Mutations in a nanobody designed against an archaeal KH domain-containing protein

The site on this archaeal KH domain-containing protein poses a problem of mixed chemistry. Its helical surface sets leucine and methionine beside threonine, glutamate and lysine, and the flanking loops add tyrosine and arginine. A binder must cover nonpolar atoms without leaving nearby polar groups stranded. All structures and binding effects described here are computed, and none has been tested by experiment.

Target sequence: MSRITYNADSLKVMTLFEKITRTRVKDYFIDSNNLMNFVVPQEMLGKAIGKHAANVRKMESMLKKKVRIIGFTESEAEFAKNLIHPLRAEVEFKEGVITMKADDTRTKAFLIGRNQSNIKNNLDIMRKYFKDVQDLKVI

Starting nanobody: EVQLVESGGGQVETGGSLRLSCQASGSSTGFSHMAWFRQRPGKEREFVATILRIIGKATYGSSVKGRFTISRDNAKSTVYLQMNSLKPEDTAVYYCYASFGLKGSWGQGTQVTVSS

The two are predicted to dock like this:
Amino acid sequence: MSRITYNADSLKVMTLFEKITRTRVKDYFIDSNNLMNFVVPQEMLGKAIGKHAANVRKMESMLKKKVRIIGFTESEAEFAKNLIHPLRAEVEFKEGVITMKADDTRTKAFLIGRNQSNIKNNLDIMRKYFKDVQDLKVI
Amino acid sequence: EVQLVESGGGQVETGGSLRLSCQASGSSTGFSHMAWFRQRPGKEREFVATILRIIGKATYGSSVKGRFTISRDNAKSTVYLQMNSLKPEDTAVYYCYASFGLKGSWGQGTQVTVSS
């Protein structure tokens, strides 16, 4: 299955992102929670977010949608940590399963989301980049 | 403000090659991503290839990957699409596209016809 499908609107959004953040975009997509996700090289993540999240707020204001910026890395566990930021969890990848151990019940609930919306969404994103990821569990 | 002019289209036999060019001109300057789209008969306009201005990375639609190559000459404000191993399914009007934030411009298109 091809993972790259862009249209004129996505190219406009990617161009705006790079102009505002002065970084480079590796990928862009709208996820099942209707978030606009921008994937950047890990080393550019801080610059892309901006001081006090100024770039995120500017993007959200101009686009009228919620924005998430994700640092890309080759490690399944580290990418999963990047996906859930600012939430924190211990993350392990073993035998095709990402396991997130939350520090408390509130964080666990946020990682799962209503009707498992967040856990399902994040699994789909993991599988977009890591075909060996089969499941995502929150404990 | 930005004008895009495609050239290099034409008729070619299956297995042949063509090189499309798209030159950007106008008063607008700044960041732009340039891309090729195509519209096959009876189909919606579809993504073919893009080369992102800042990182220069090329990205291709699955149907053309390995056969088509996008490149650019920044001094000439020109993007190219080298099309090799052409198939009848590649017959389409090919459009150049450039984006400038939330604005974008299309060329008028160039016809590529691949005969059996």

Numbering runs sequentially along each chain and follows no antibody scheme. All mutations are in the nanobody. Each mutant is built on and compared with the template, the best design up to that point.

(1) With p.Ala35Lys in CDR1, predicted binding is reduced. Ala35 only grazes target Leu11, and the mutant cannot be placed reliably on the target. A long, charged side chain probably suits this nonpolar spot poorly. The template is kept.

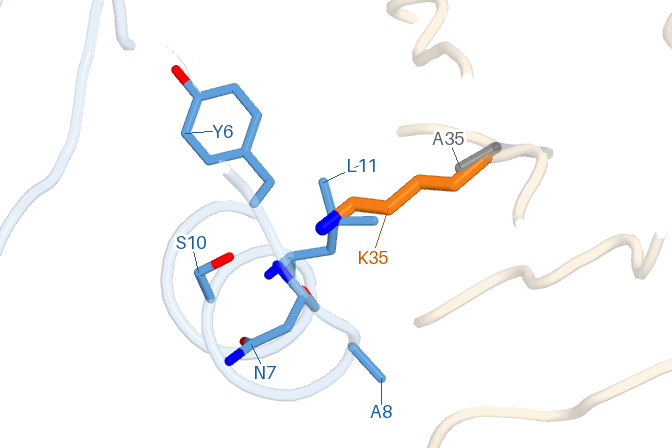
p.Ala35Lys, laid onto the template's pose near target Tyr6, Asn7, Ala8 and Leu11, with the old side chain gray, the new one orange and target residues blue. Dashes in these pictures mark polar contacts in a single prediction; the discussion ignores those that don't recur across predictions.

(2) The combination of p.Phe31Ser, p.Ser99Val and p.Gly101Leu is predicted to bind more weakly and is discarded. In the template, Ser99 of CDR3 hydrogen-bonds to target Thr15 and the Leu11 backbone, while Phe31 and Gly101 make only marginal contact. Valine cannot form those side-chain bonds, but without a dependable model of the complex the cause remains open.

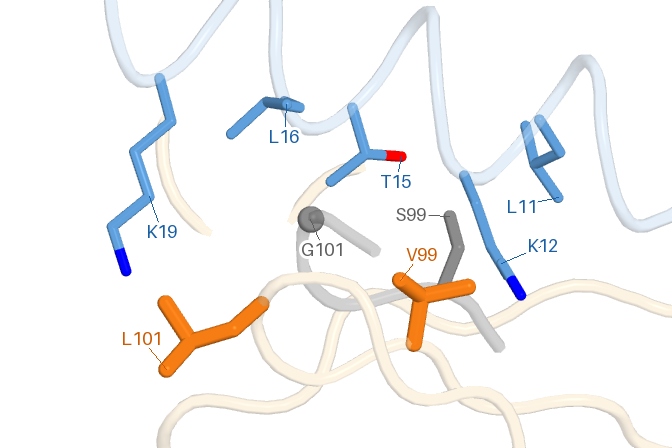
p.Ser99Val and p.Gly101Leu near target Leu11, Lys12, Thr15, Leu16 and Lys19.

(3) A mutant carrying p.Phe31His, p.Ile54Lys and p.Tyr97Trp is less likely to bind, by the model, and is dropped. Tyr97 of CDR3 lies against target Ala8, Leu11 and Lys12 and hydrogen-bonds to the Ala8 backbone. Tryptophan may fit there poorly, or Lys54 may be repelled by target Arg24. The mutant's placement is too uncertain to tell.

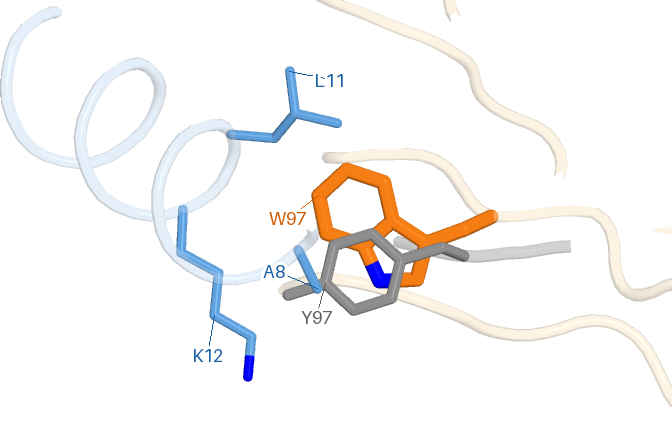
p.Tyr97Trp near target Ala8, Leu11 and Lys12.

(4) Predicted binding is improved by p.His33Ser, p.Ile55Asp and p.Lys57Arg together. Ser33 in CDR1 keeps the histidine's hydrogen bond to target Thr15 but gives up Met14 and Glu18. In CDR2, Asp55 adds a salt bridge to target Arg24, where isoleucine offered only packing. Arg57 also rests against Arg24 despite their like charges, and nanobody Ile54 gains contact with target Arg22 and Thr23. The charge pair is a plausible contributor, though it is not isolated. This mutant becomes the template.

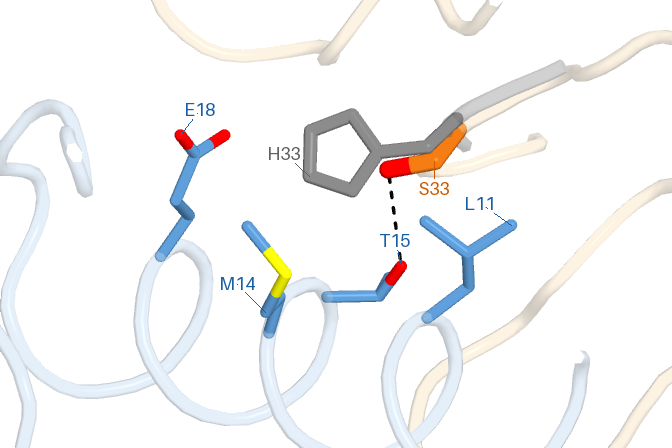
p.His33Ser near target Leu11, Met14, Thr15 and Glu18.

(5) The pair p.Ser33Thr and p.Leu102Ile leaves predicted binding essentially unchanged. Thr33 preserves the hydrogen bond to target Thr15. Ile102 in CDR3 loses the leucine's contact with target Leu16, while the nanobody's Phe100 backbone gains a hydrogen bond to target Lys19. These shifts may offset each other, and the template stays.

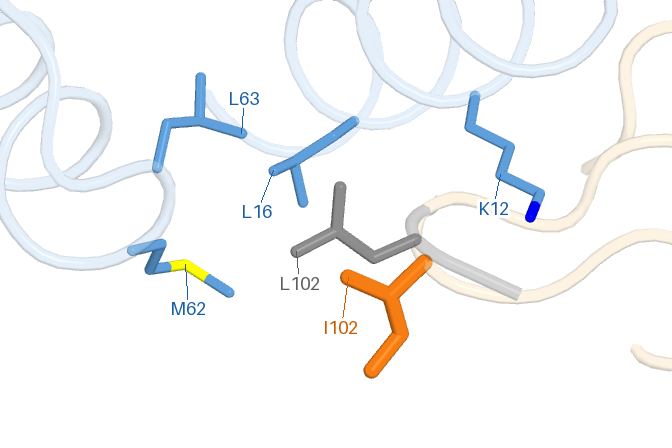
p.Leu102Ile near target Lys12, Leu16, Met62 and Leu63.

(6) On its own, p.Arg53Tyr in CDR2 is predicted to be advantageous. Arginine scarcely reaches target Glu18, whereas tyrosine lies against both Glu18 and Lys19. The ring probably covers the aliphatic parts of these side chains, and it removes a positive charge from a basic neighborhood. Tyr53 joins the template.

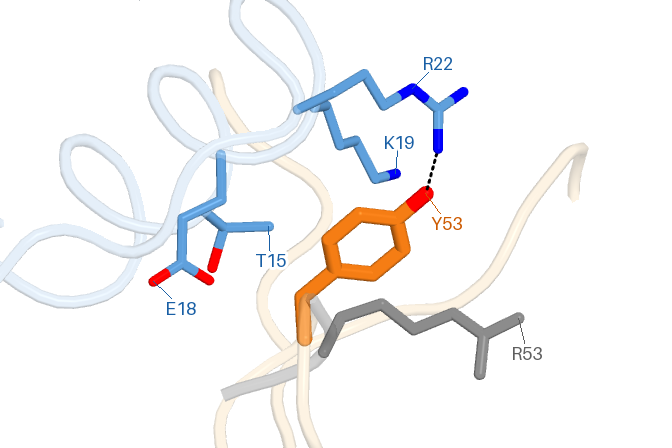
p.Arg53Tyr near target Thr15, Glu18, Lys19 and Arg22.

(7) The predicted effect of p.Ser33Leu is strongly negative. Leucine trades the hydrogen bond to target Thr15 for nonpolar contact with Leu11. Nanobody Tyr53 also leaves target Glu18 and Lys19, and the Ile54 backbone loses its bond to Glu18. Position 33 thus appears to need a polar partner for Thr15, and Ser33 is retained.

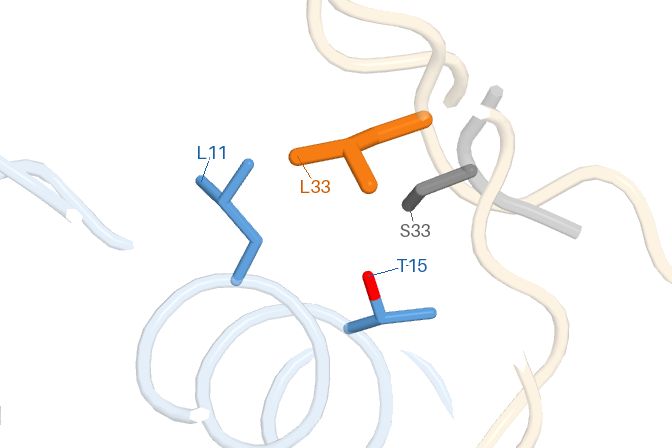
p.Ser33Leu near target Leu11 and Thr15.

(8) Combining p.Ser33Gln with p.Thr50Trp gives a mutant predicted to bind far more weakly. The template has Ser33 against target Thr15 and Thr50, in CDR2, against Leu11. Both replacements are larger and may crowd the helix, but no credible binding arrangement emerges to show this. Neither is kept.

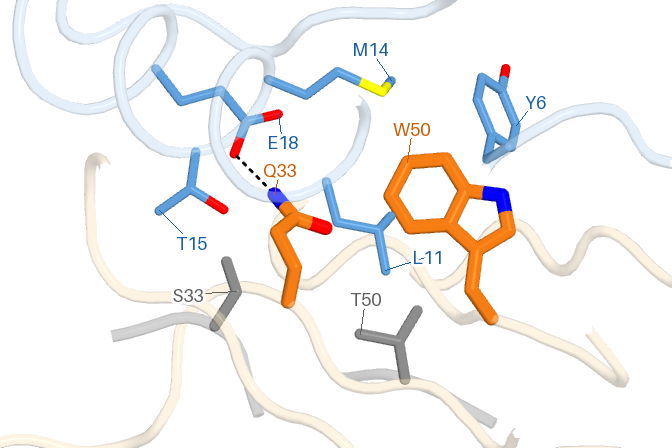
p.Thr50Trp and p.Ser33Gln near target Tyr6, Leu11, Met14, Thr15 and Glu18.

(9) Together, p.Ser33Thr, p.Thr59His and p.Ser99Gly are predicted to be highly damaging. Thr33 still bonds to target Thr15, and His59 in CDR2 adds packing and a hydrogen bond to target Tyr6. Gly99, however, loses the serine's bonds to target Thr15 and the Leu11 backbone. Removing that side chain may leave a gap or loosen CDR3, although its effect is not separated from the others. The template stands.

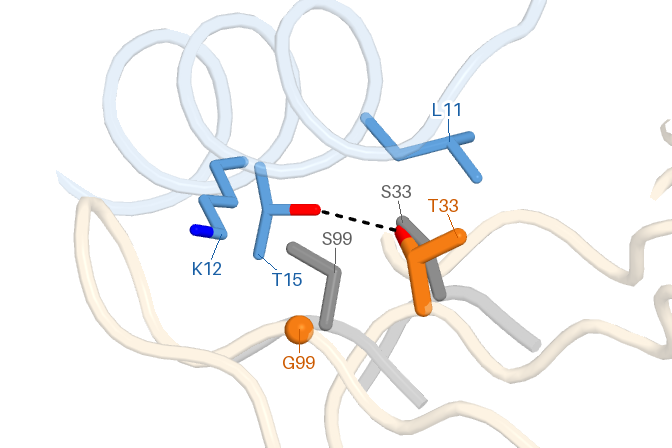
p.Ser99Gly and p.Ser33Thr near target Leu11, Lys12 and Thr15.

(10) With p.Ser33Asn and p.Gly104Glu, the nanobody is predicted to bind more tightly. The Asn33 amide hydrogen-bonds to target Glu18 as well as Thr15. Glu104 in CDR3 forms a salt bridge with target Lys12, which glycine hardly approached. Nanobody Phe31 settles onto target Thr15, Glu18 and Lys19, while Tyr53 loses its packing there. Either new polar pairing could account for the gain, and both mutations enter the template.

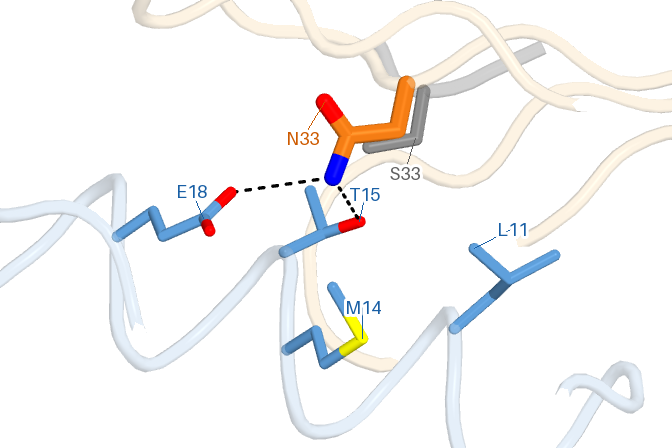
p.Ser33Asn near target Leu11, Met14, Thr15 and Glu18.

(11) Predicted binding is sharply reduced by p.Phe31Leu, p.Leu52Ser and p.Ser99Val. Phe31 spans target Thr15, Glu18, Lys19 and Arg22, but Leu31 holds no stable contact. Ser52, like the leucine, only skims the target, and Val99 replaces the hydrogen bond to target Thr15 with packing. Nanobody Ile54 also slips off target Thr23 and Arg24. The loss cannot be assigned to one mutation here, and all are rejected.

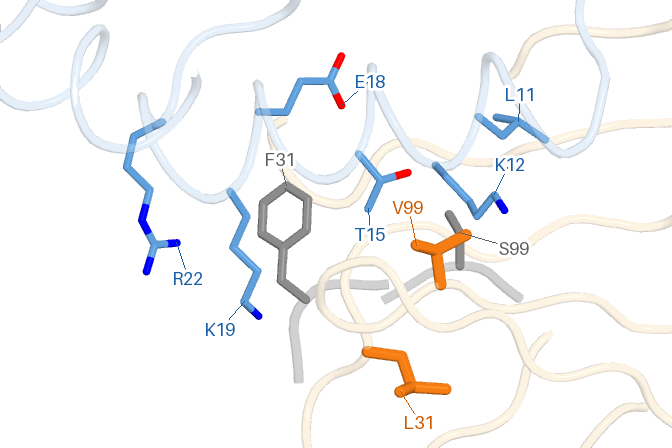
p.Ser99Val and p.Phe31Leu near target Lys12, Thr15, Glu18, Lys19 and Arg22.

(12) The CDR3 mutations p.Ser99Val, p.Phe100Asp and p.Gly101Leu are predicted to be tolerated, with no clear net change. Val99 again packs without a hydrogen bond. Where the old residues made little contact, Asp100 forms a salt bridge with target Lys19, and Leu101 meets Lys19 and Met62. These gains may balance the lost bond and the withdrawal of nanobody Phe31 from target Thr15, Glu18 and Arg22. The template is not replaced.

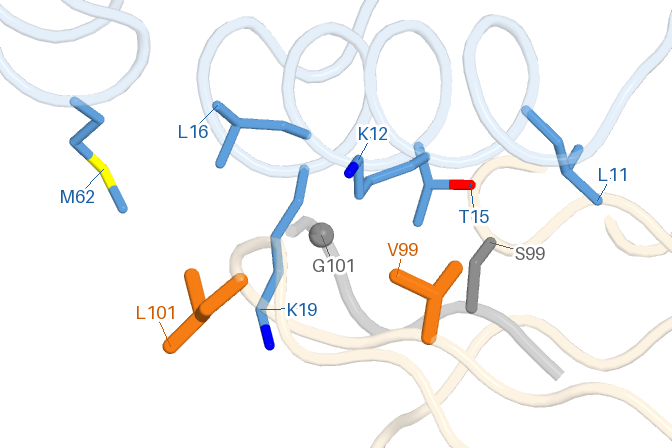
p.Ser99Val and p.Gly101Leu near target Lys12, Thr15, Leu16, Lys19 and Met62.

(13) Carrying p.Leu52Ser alone, the nanobody is much less likely to bind, by the model. Both residues make only glancing contact around target Glu18 and Arg24, so direct contacts explain little. Leucine may instead support the shape of CDR2 and its neighboring loop, since nanobody Phe31 loses target Thr15, Glu18 and Lys19. This mutation could by itself account for the result of mutant 11. Leu52 is kept.

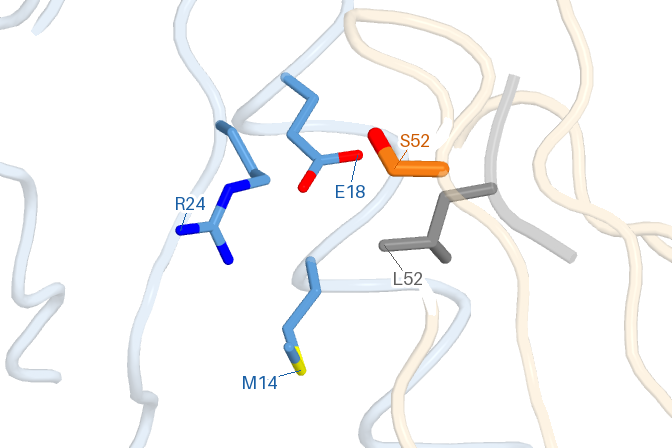
p.Leu52Ser near target Met14, Glu18 and Arg24.

(14) For p.Phe100Asn, the predicted effect is markedly negative. Both side chains merely brush target Thr15 and Lys19. Nanobody Phe31 loses much of its packing, but it also does so in mutant 12, so the contacts leave the result largely unexplained. Asparagine may forfeit structural support from the ring without the compensating contacts of that mutant. Phe100 remains.

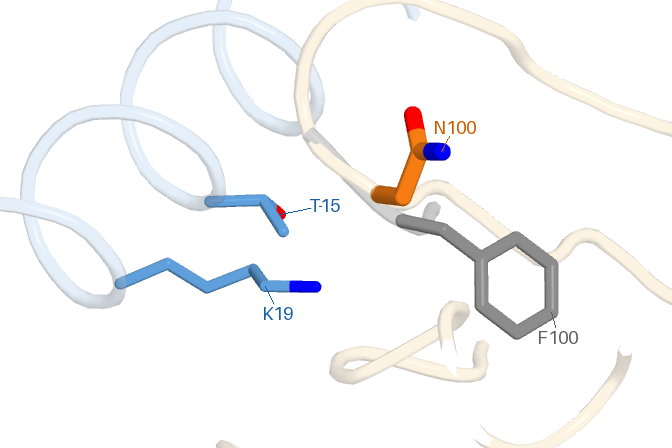
p.Phe100Asn near target Thr15 and Lys19.

(15) The set p.Met34Leu, p.Ile54Gly and p.Phe100Asp is predicted to bind much more weakly. Position 34 has no lasting target contact before or after. Gly54 gives up the isoleucine's packing across target Glu18, Arg22, Thr23 and Arg24, and Asp100 makes a backbone hydrogen bond to target Lys19 but no salt bridge. Loss of the Ile54 side chain is a likely, though unisolated, cause. The template is retained.

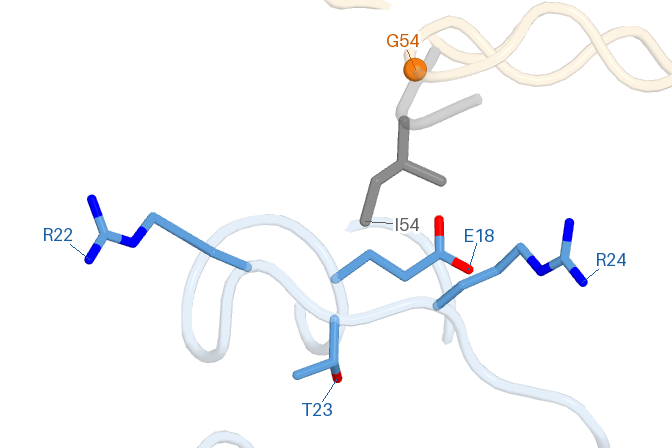
p.Ile54Gly near target Glu18, Arg22, Thr23 and Arg24.

The best design overall is mutant 10, which differs from the start by p.His33Asn, p.Arg53Tyr, p.Ile55Asp, p.Lys57Arg and p.Gly104Glu. It is predicted to bind far more tightly than the starting nanobody, although its modeled interface is only moderately certain.

Final nanobody: EVQLVESGGGQVETGGSLRLSCQASGSSTGFSNMAWFRQRPGKEREFVATILYIDGRATYGSSVKGRFTISRDNAKSTVYLQMNSLKPEDTAVYYCYASFGLKESWGQGTQVTVSS

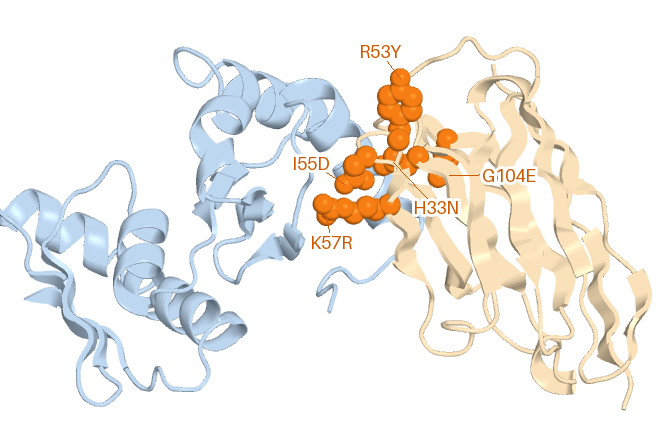
The whole final complex, with the target pale blue, the nanobody pale orange and side chains that differ from the start as orange spheres.

The predictions favor a binder that covers the target's nonpolar patch and pairs with the polar groups around it. Nanobody Phe37, Phe47, Thr50, Thr59 and Tyr97 cover target Tyr6, Asn7, Ala8 and Leu11, and Leu102 reaches target Leu16 and Met62. Hydrophobic bulk at nanobody Phe31 and Ile54 covers the stretch from target Thr15 to Arg24. Target Thr15 is best met by a compact hydrogen-bonding residue at position 33, such as an asparagine that also reaches Glu18. Nanobody Ser99 gives it a second partner, though valine is tolerated there alongside other CDR3 changes. Acidic residues at nanobody positions 55 and 104 complement target Arg24 and Lys12, each having arrived in a favorable combination.

The predictions disfavor lysine at nanobody position 35 and leucine at 33 and, less conclusively, tryptophan at 50 or 97 and glycine at 54 or 99. They also favor keeping Leu52 and Phe100, whose individual replacement by small polar residues is costly even though they have little contact with the target.